Editing an antibody Fv against a YhcH/YjgK/YiaL family protein

The target, a YhcH/YjgK/YiaL family protein from Hymenobacteraceae: MILDKLANAHRYTCLHPLFEQAFQYLQETDLATEPNGVHEINGKQLFAIVSEGKGVSKQEAKLEVHRKYIDIQFVISGTDHMGWKDLAMCSVPNDPYTEERDAAFFPDKTDNWFNVPAGSFTIFYPDDAHAAMITEEVVRKVVLKIAVK

The starting Fv: VH: EVQLQESGPSLVKPSQTLSLTCSVTGDSITSKSWSWIRKFPGNKLEYMGYILLYGSAYYHPSLKSRISITRDTSKNQYYLQLNSVTTEDTATYYCARGLPAYWGQGTSVTVSS VL: DIVLTQSPATLSVTPGDSVSLSCRASQSVDQLLHWYQQKSHESPRLLIKYAKNLQSGIPSRFSGSGSGTDFTLSINSVETEDFGMYFCQQNNSSSRTFGGGTKLEIK

Here is the predicted structure of the unmutated complex.
């Protein structure tokens, strides 16, 4: 997993053919006024999910993974509290993977928590089990979905 | 509300350097990408270049030997420098933010002896 | 450089007509294609981004479609304020280019 500021995004463009387009979207779009919902950037290969709202408590938090997509999660306003765990250290999912949602969920807990302030992003690969939106405050964010292939 | 305003000379002699300033209000120049675009007589647009959040600049290949885009974050301004101008550089010059989604008013520059 | 070819060069219509403007790229630009309007004595205005996403504040009579090399801007029921120049533009890496434009004029 990666945690960094948008100003440092150039460090990571070599990691995937579509990361340059993904970070270009974040740098060039007026995200403060971008409507909530799904925005296609490059078909099903790269799209954005813009959302604004409150999250859940740590007790309610669930670790999730995705198989078809890499997540770049960028915080527009507020602070997102996220958790991380290596998928290899997770138990059997209590909510198994389905193709339709591209997700599985795990009962496991993690000791790896961090704050993601406005202007910062995380990158989660398929083997990065993660929880996000662990907050009682309103957070506005973008989740970019980038096809693994 | 973001606003962009171009400033600089309206007349430049051939072989001189054209220098333009874009003054930005309502946003920080370190938060987005910023561009210089020009419109020639005959309504043709050229994307001259842009500067990214980390300060790297990118230029149209036909211009890269004589163009420079720089910024001063303390003044919230960015600049166009175009060396060795000819009459073919006569255009309206725009500064712009993002895709670009926001454009300045444009400044008309004539290159003539 | 990626060349963007717009057609037609000029399109003469009556208000209320529906129209389509074409932009063809010399090589794939994926969906990194944007549409702008420029009226006389005004700065360009972004209409459509990433081929099909309507920019905030732009009327819903504007729409975009396409990917790869073939792109279309559609205006459903042209209004008198829609007359002017229309440009497509691609942001594929550091090489960014504009099309030659289509002039939309009153018949």
């Amino acid at each position: 997993m990666i945690l960094d500021k948008l100003a440092n995004a150039h460090r990571y463009t070599c990691l995937h053919p579509l990361f340059e387009q993904a970070f270009q979207y974040l740098q060039e779009t007026d995200l403060a006024t971008e409507p909530n919902g799904v925005h296609e950037i490059n078909g099903k290969q790269l799209f954005a999910i813009v959302s604004e709202g409150k999250g859940v408590s740590k007790q309610e938090a669930k670790l999730e993974v995705h198989r078809k997509y890499i997540d770049i999660q960028f915080v527009i306003s507020g602070t997102d509290h996220m958790g991380w765990k290596d998928l290899a250290m997770c138990s059997v999912p209590n909510d198994p993977y389905t193709e339709e949602r591209d997700a599985a969920f795990f009962p496991d807990k993690t000791d790896n928590w961090f704050n993601v302030p406005a202007g910062s992003f995380t990158i989660f690969y398929p083997d990065d089990a993660h929880a996000a939106m662990i907050t009682e405050e309103v957070v506005r964010k973008v989740v970019l979905k980038i096809a693994v292939k | 509300e973001v606003q962009l305003q171009e400033s600089g000379p309206s007349l430049v002699k051939p072989s001189q350097t054209l220098s333009l300033t874009c003054s930005v209000t309502g946003d920080s120049i370190t938060s987005k990408s910023w561009s210089w675009i020009r419109k020639f007589p005959g309504n043709k647009l050229e994307y001259m270049g842009y500067i990214l959040l980390y300060g790297s600049a990118y230029y149209h290949p036909s211009l890269k030997s004589r163009i420079s885009i720089t910024r001063d974050t303390s003044k919230n301004q960015y600049y166009l420098q175009l060396n060795s101008v000819t009459t073919e550089d006569t255009a309206t010059y725009y500064c712009a933010r993002g895709l670009p989604a926001y454009w300045g008013q444009g400044t008309s520059v004539t290159v003539s002896s | 450089d990626i060349v963007l070819t717009q057609s037609p060069a000029t399109l003469s219509v009556t208000p209320g007509d529906s129209v389509s403007l074409s932009c063809r790229a010399s090589q794939s630009v994926d969906q990194l294609l944007h549409w702008y309007q420029q009226k006389s004595h005004e700065s360009p205005r972004l209409l459509i981004k990433y081929a099909k996403n309507l920019q905030s504040g732009i009327p819903s009579r504007f729409s975009g479609s396409g990917s790869g090399t073939d792109f279309t801007l559609s205006i459903n029921s042209v209004e008198t304020e829609d007359f002017g120049m229309y440009f497509c533009q691609q942001n594929n890496s550091s090489s960014r280019t504009f099309g030659g434009g289509t002039k939309l004029e009153i018949k």

The site centers on a helical stretch of the target that includes Q21 and Q24 to E28, followed by T29, D30, T33 and E34. Strand residues H39 to G43 form one flank, and L6, A7 and H10 the other. Every structure here is a model, and every effect on binding comes from computation rather than experiment.

Binder residues carry HC (heavy chain) or LC (light chain), numbered sequentially along each chain. Each step is compared with the parent sequence, meaning the best design up to that point.

Step 1. The edits are HC L53H/Y102A with LC K49P, and predicted binding worsens sharply. In the parent, HC L53 rests on target L6, A7 and Q27, HC Y102 hydrogen-bonds to and lies against target D30, and framework residue LC K49 forms a salt bridge with target E34. The variant cannot be placed reliably on the target. Histidine is more polar than leucine, alanine lacks the ring and hydroxyl, and proline has no charge, so any of them could be responsible. The parent stays.

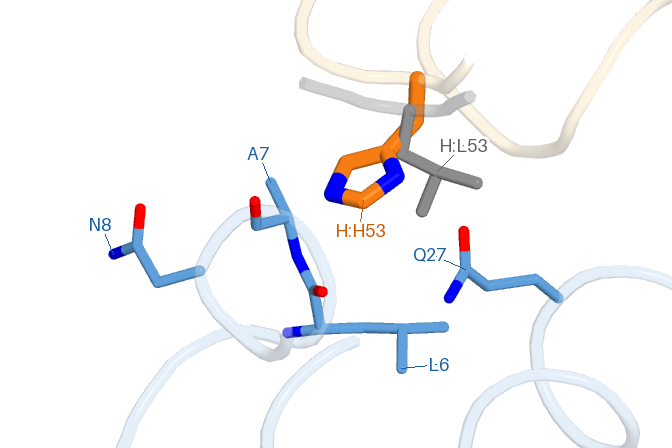
HC L53H overlaid on the parent's pose near target L6, A7 and Q27, with the old side chain gray, the new one orange and target residues blue. Throughout, dashed lines are the polar contacts of just the one model drawn; only those that persist from model to model count as bonds in the text.

Step 2. Modeling suggests that HC S33D/Y102E with LC Y50E greatly loosens binding. HC S33 and Y102 originally hydrogen-bond to target E28 and D30 respectively, while LC Y50 lies against target Y25 and I41. No dependable pose emerges after the change. Adding carboxylates beside acidic residues and a hydrophobic patch plausibly causes repulsion and costs packing, though the edits cannot be judged separately. None is kept.

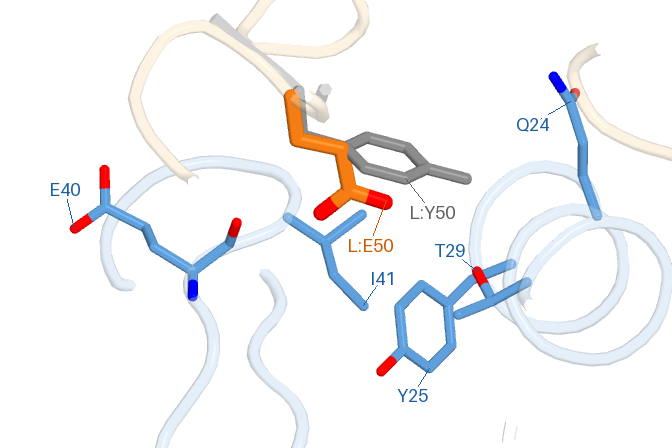
LC Y50E overlaid on the parent's pose, with target Y25, T29, E40 and I41.

Step 3. For LC R96N, the prediction is a large regression from the parent sequence. The CDR-L3 arginine forms a salt bridge with target E28, and with asparagine the model no longer settles on a binding mode. Asparagine is shorter and neutral, so this single edit suggests that E28 needs a positive partner with enough reach. Arginine stays.

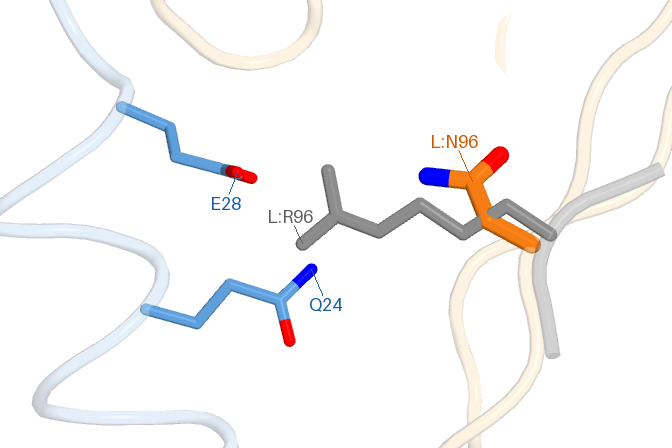
LC R96N overlaid on the parent's pose, with target Q24 and E28.

Step 4. With LC Q31K, predicted binding falls steeply. The CDR-L1 glutamine hydrogen-bonds to target E40 and the backbone of G43, and fits against I41 and N42. Lysine might look like a natural partner for E40, yet the variant's placement is uncertain. An amide both donates and accepts hydrogen bonds, and the longer, donor-only lysine probably cannot reproduce that fit along the strand. The edit is dropped.

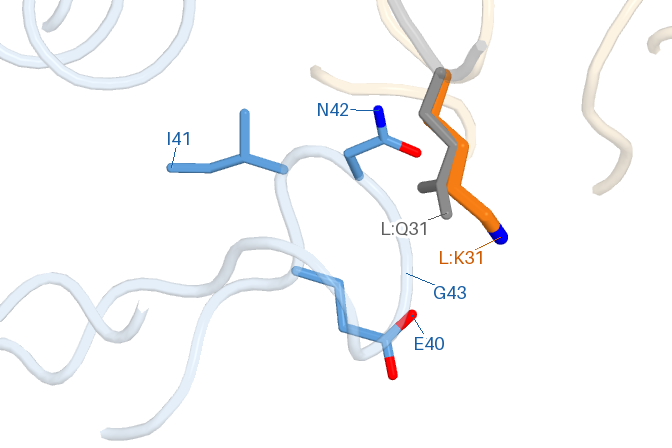
LC Q31K with target E40, I41, N42 and G43.

Step 5. The model indicates that HC L53F/L99S with LC L32F weakens binding severely. All three leucines provide packing: HC L53 on target L6, A7 and Q27, HC L99 on target E28, and LC L32 on target Q21. The variant yields no trustworthy complex. The rigid rings may crowd their sites, or serine may leave a gap, but this combination cannot tell us which. The parent is unchanged.

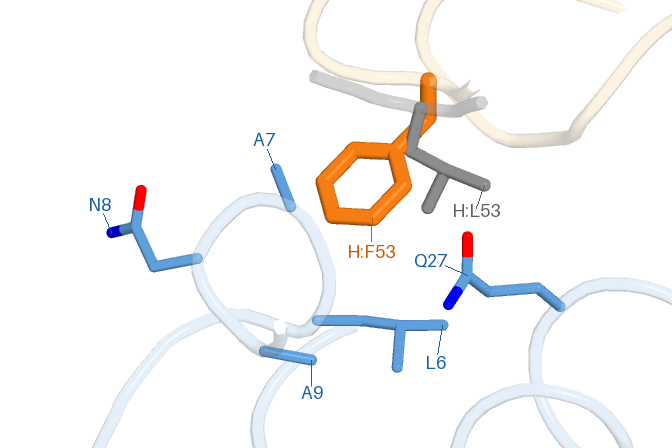
HC L53F overlaid on the parent's pose, with target L6, A7, N8 and Q27.

Step 6. LC L32M comes out as a predicted improvement on the parent sequence. Leucine touches target Q21, whereas methionine keeps that contact and also reaches target I41. A hydrogen bond from LC N92 to target Q21 appears as well. The unbranched, flexible side chain probably fits the space between helix and strand more easily. This becomes the parent sequence.

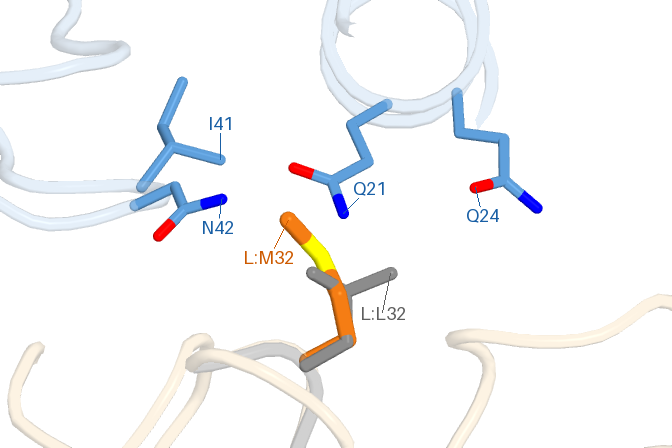
LC L32M with target Q21, Q24, I41 and N42.

Step 7. The edit is LC Y50H, and computed binding worsens. Both rings sit against target Y25 and I41, so the contacts alone do not explain the loss. A reasonable guess is that the smaller, more polar imidazole covers this hydrophobic patch less well. Tyrosine is retained.

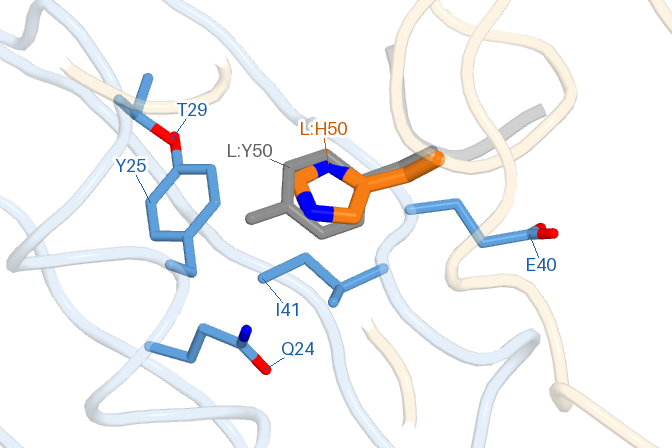
LC Y50H with target Y25, T29 and I41.

Step 8. The modeled complex suggests that HC S33T tightens binding. Threonine preserves serine's hydrogen bond and packing with target E28, and its backbone now hydrogen-bonds to the backbone of target Q27. HC K32 also settles against target Q27, and LC N91 gains a hydrogen bond to target Q24. Beta branching may steady CDR-H1 in a shape that suits the end of the helix. The edit is carried forward.

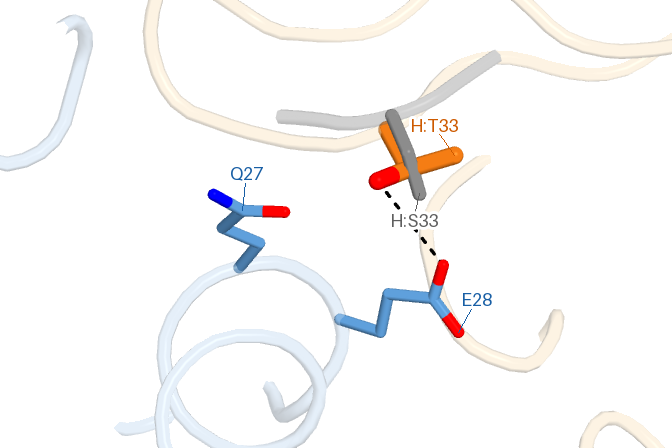
HC S33T with target Q27 and E28.

Step 9. For LC K49G, the model gives a large drop from the parent sequence. The salt bridge to target E34 disappears, and glycine makes no lasting contact. LC M32 picks up target Q24, but LC Q31 loses its hydrogen bond and packing with target E40, and LC N91 loses a hydrogen bond to target Q24. This framework lysine seems to supply charge pairing and to help position the wider light-chain surface. It stays.

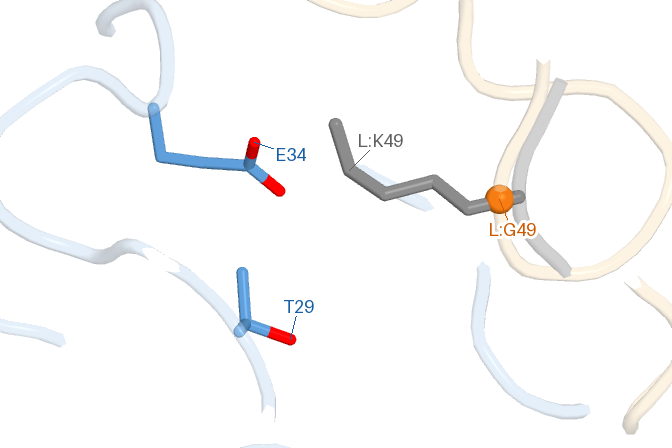
LC K49G with target T29 and E34.

Step 10. Next is HC S31G/Y54F/L99M, and predicted binding worsens. HC S31 has no stable contact, and glycine only grazes target Q27. HC F54 rests on target H10 as tyrosine does. HC L99 packs against target E28 and shares a backbone hydrogen bond with it, while methionine scarcely reaches it. HC K32 packing and the HC T33 backbone bond, both with target Q27, also go. A looser hold on the helix end probably explains the result, though no edit is isolated. All are discarded.

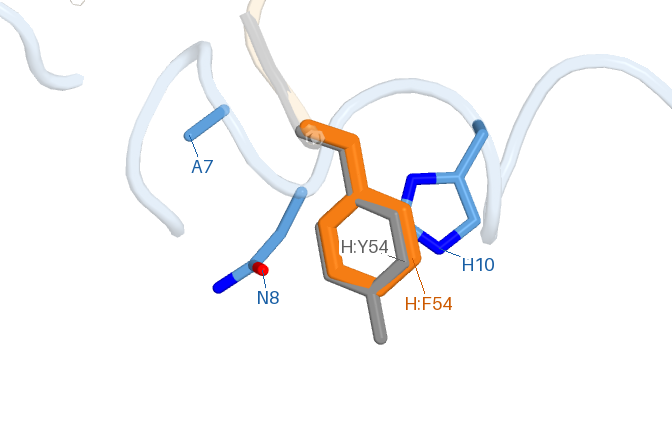
HC Y54F with target A7, N8 and H10.

Step 11. According to the model, LC N91T leaves binding about the same. Threonine keeps the backbone and side-chain hydrogen bonding to target Q24 but gives up asparagine's bond to target E28, while LC M32 gains packing on target Q24. Either the changes offset each other or the lost bond contributes little. The parent stays.

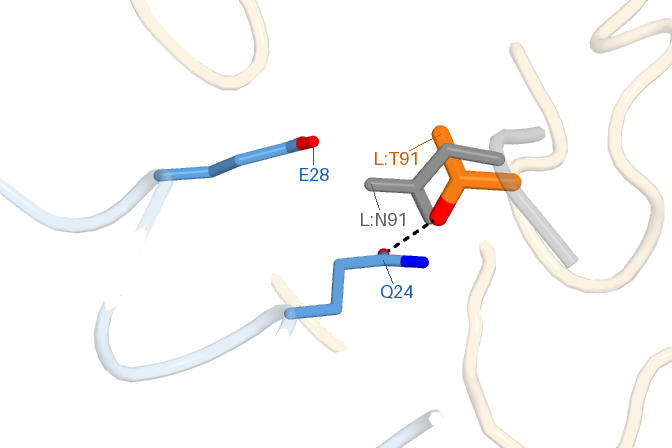
LC N91T with target Q24 and E28.

Step 12. HC Y54D with LC Y50F/N91T is a predicted improvement on the parent sequence. HC D54 replaces ring packing on target H10 with a hydrogen bond. LC F50 keeps target Y25 and I41 and adds T29, which LC K49 now touches too. LC T91 and M32 behave as in step 11. HC K32 loses its packing on target Q27, and HC T33 its hydrogen bond to target E28. Since LC N91T is neutral alone, the gain likely involves the aspartate–histidine pairing, the more hydrophobic ring, or the combination. All three edits enter the parent sequence.

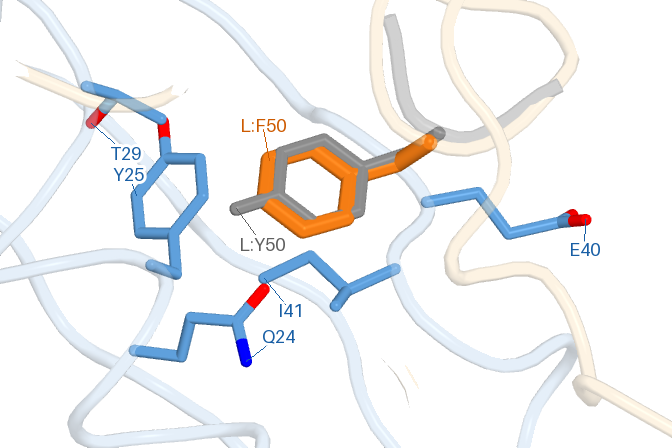
LC Y50F with target Y25, T29 and I41.

Step 13. With HC T33Y, computed binding declines. Tyrosine lies against target Q27 and E28 and hydrogen-bonds to E28, but threonine's backbone bond to Q27 is lost, as is HC L53 packing on that residue. The bulky ring probably prevents the close main-chain approach, and its own contacts do not compensate. Threonine stays.

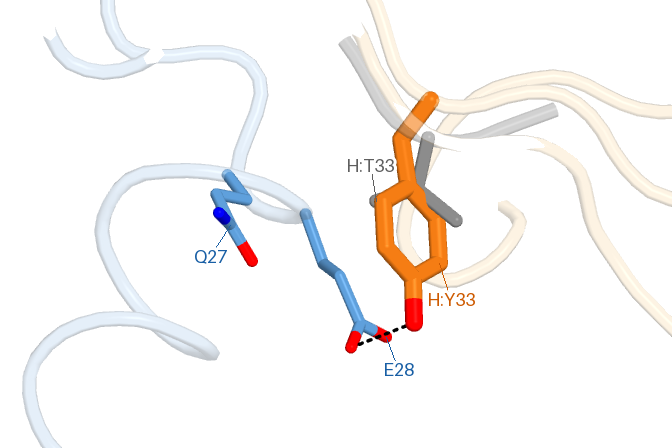
HC T33Y with target Q27 and E28.

Step 14. Modeling suggests that HC K32T makes little difference to binding. Lysine only brushes target L26 to T29, whereas threonine hydrogen-bonds to the backbone of target Q27. The contacts do not explain why that bond brings no benefit. The edit is not adopted.

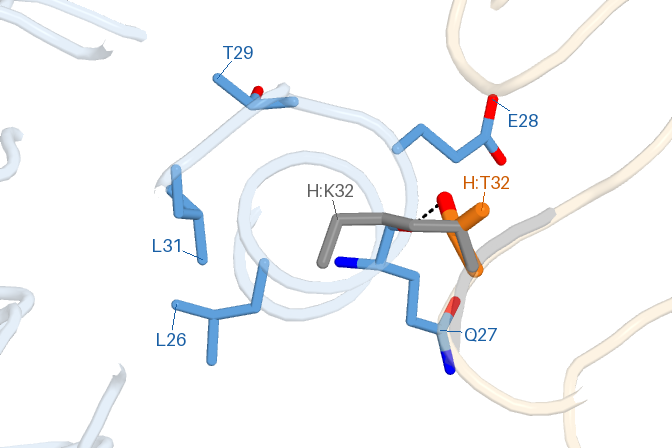
HC K32T with target L26, Q27, E28 and T29.

The best design is the one from step 12, carrying HC S33T/Y54D and LC L32M/Y50F/N91T. It has a confidently modeled interface and is predicted to bind far better than the starting Fv.

Its sequence: VH: EVQLQESGPSLVKPSQTLSLTCSVTGDSITSKTWSWIRKFPGNKLEYMGYILLDGSAYYHPSLKSRISITRDTSKNQYYLQLNSVTTEDTATYYCARGLPAYWGQGTSVTVSS VL: DIVLTQSPATLSVTPGDSVSLSCRASQSVDQMLHWYQQKSHESPRLLIKFAKNLQSGIPSRFSGSGSGTDFTLSINSVETEDFGMYFCQQTNSSSRTFGGGTKLEIK

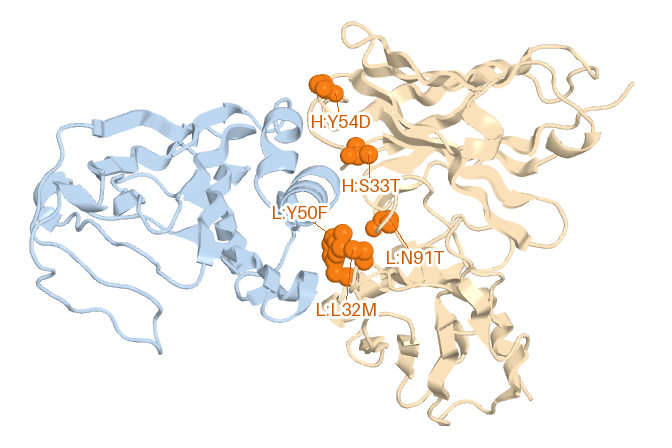
The final complex, with the target pale blue, the binder pale orange and side chains that differ from the start as orange spheres.

The predictions favor a binder that answers this target's acidic residues with long, positive side chains. The strongest evidence is for LC R96 against target E28 and LC K49 against target E34. HC R97 with target D30 and LC K52 with target E40 follow the same pattern but are never edited. Charge is not a universal answer, since LC 31 favors glutamine over lysine along target E40 to G43.

Around the helix, the models favor flexible methionine at LC 32 by target Q21, a hydrophobic aromatic ring at LC 50 over target Y25 and I41, and compact threonine at HC 33, whose backbone meets target Q27. Asparagine or threonine serves at LC 91 by target Q24. Aspartate at HC 54 appears to suit target H10, and HC L53, L99 and Y102 look worth keeping, though all four are only tested in combinations.

On these predictions, avoid removing the salt bridges to target E28 and E34, putting histidine at LC 50 or a bulky ring at HC 33, and piling negative charge against the acidic part of the site.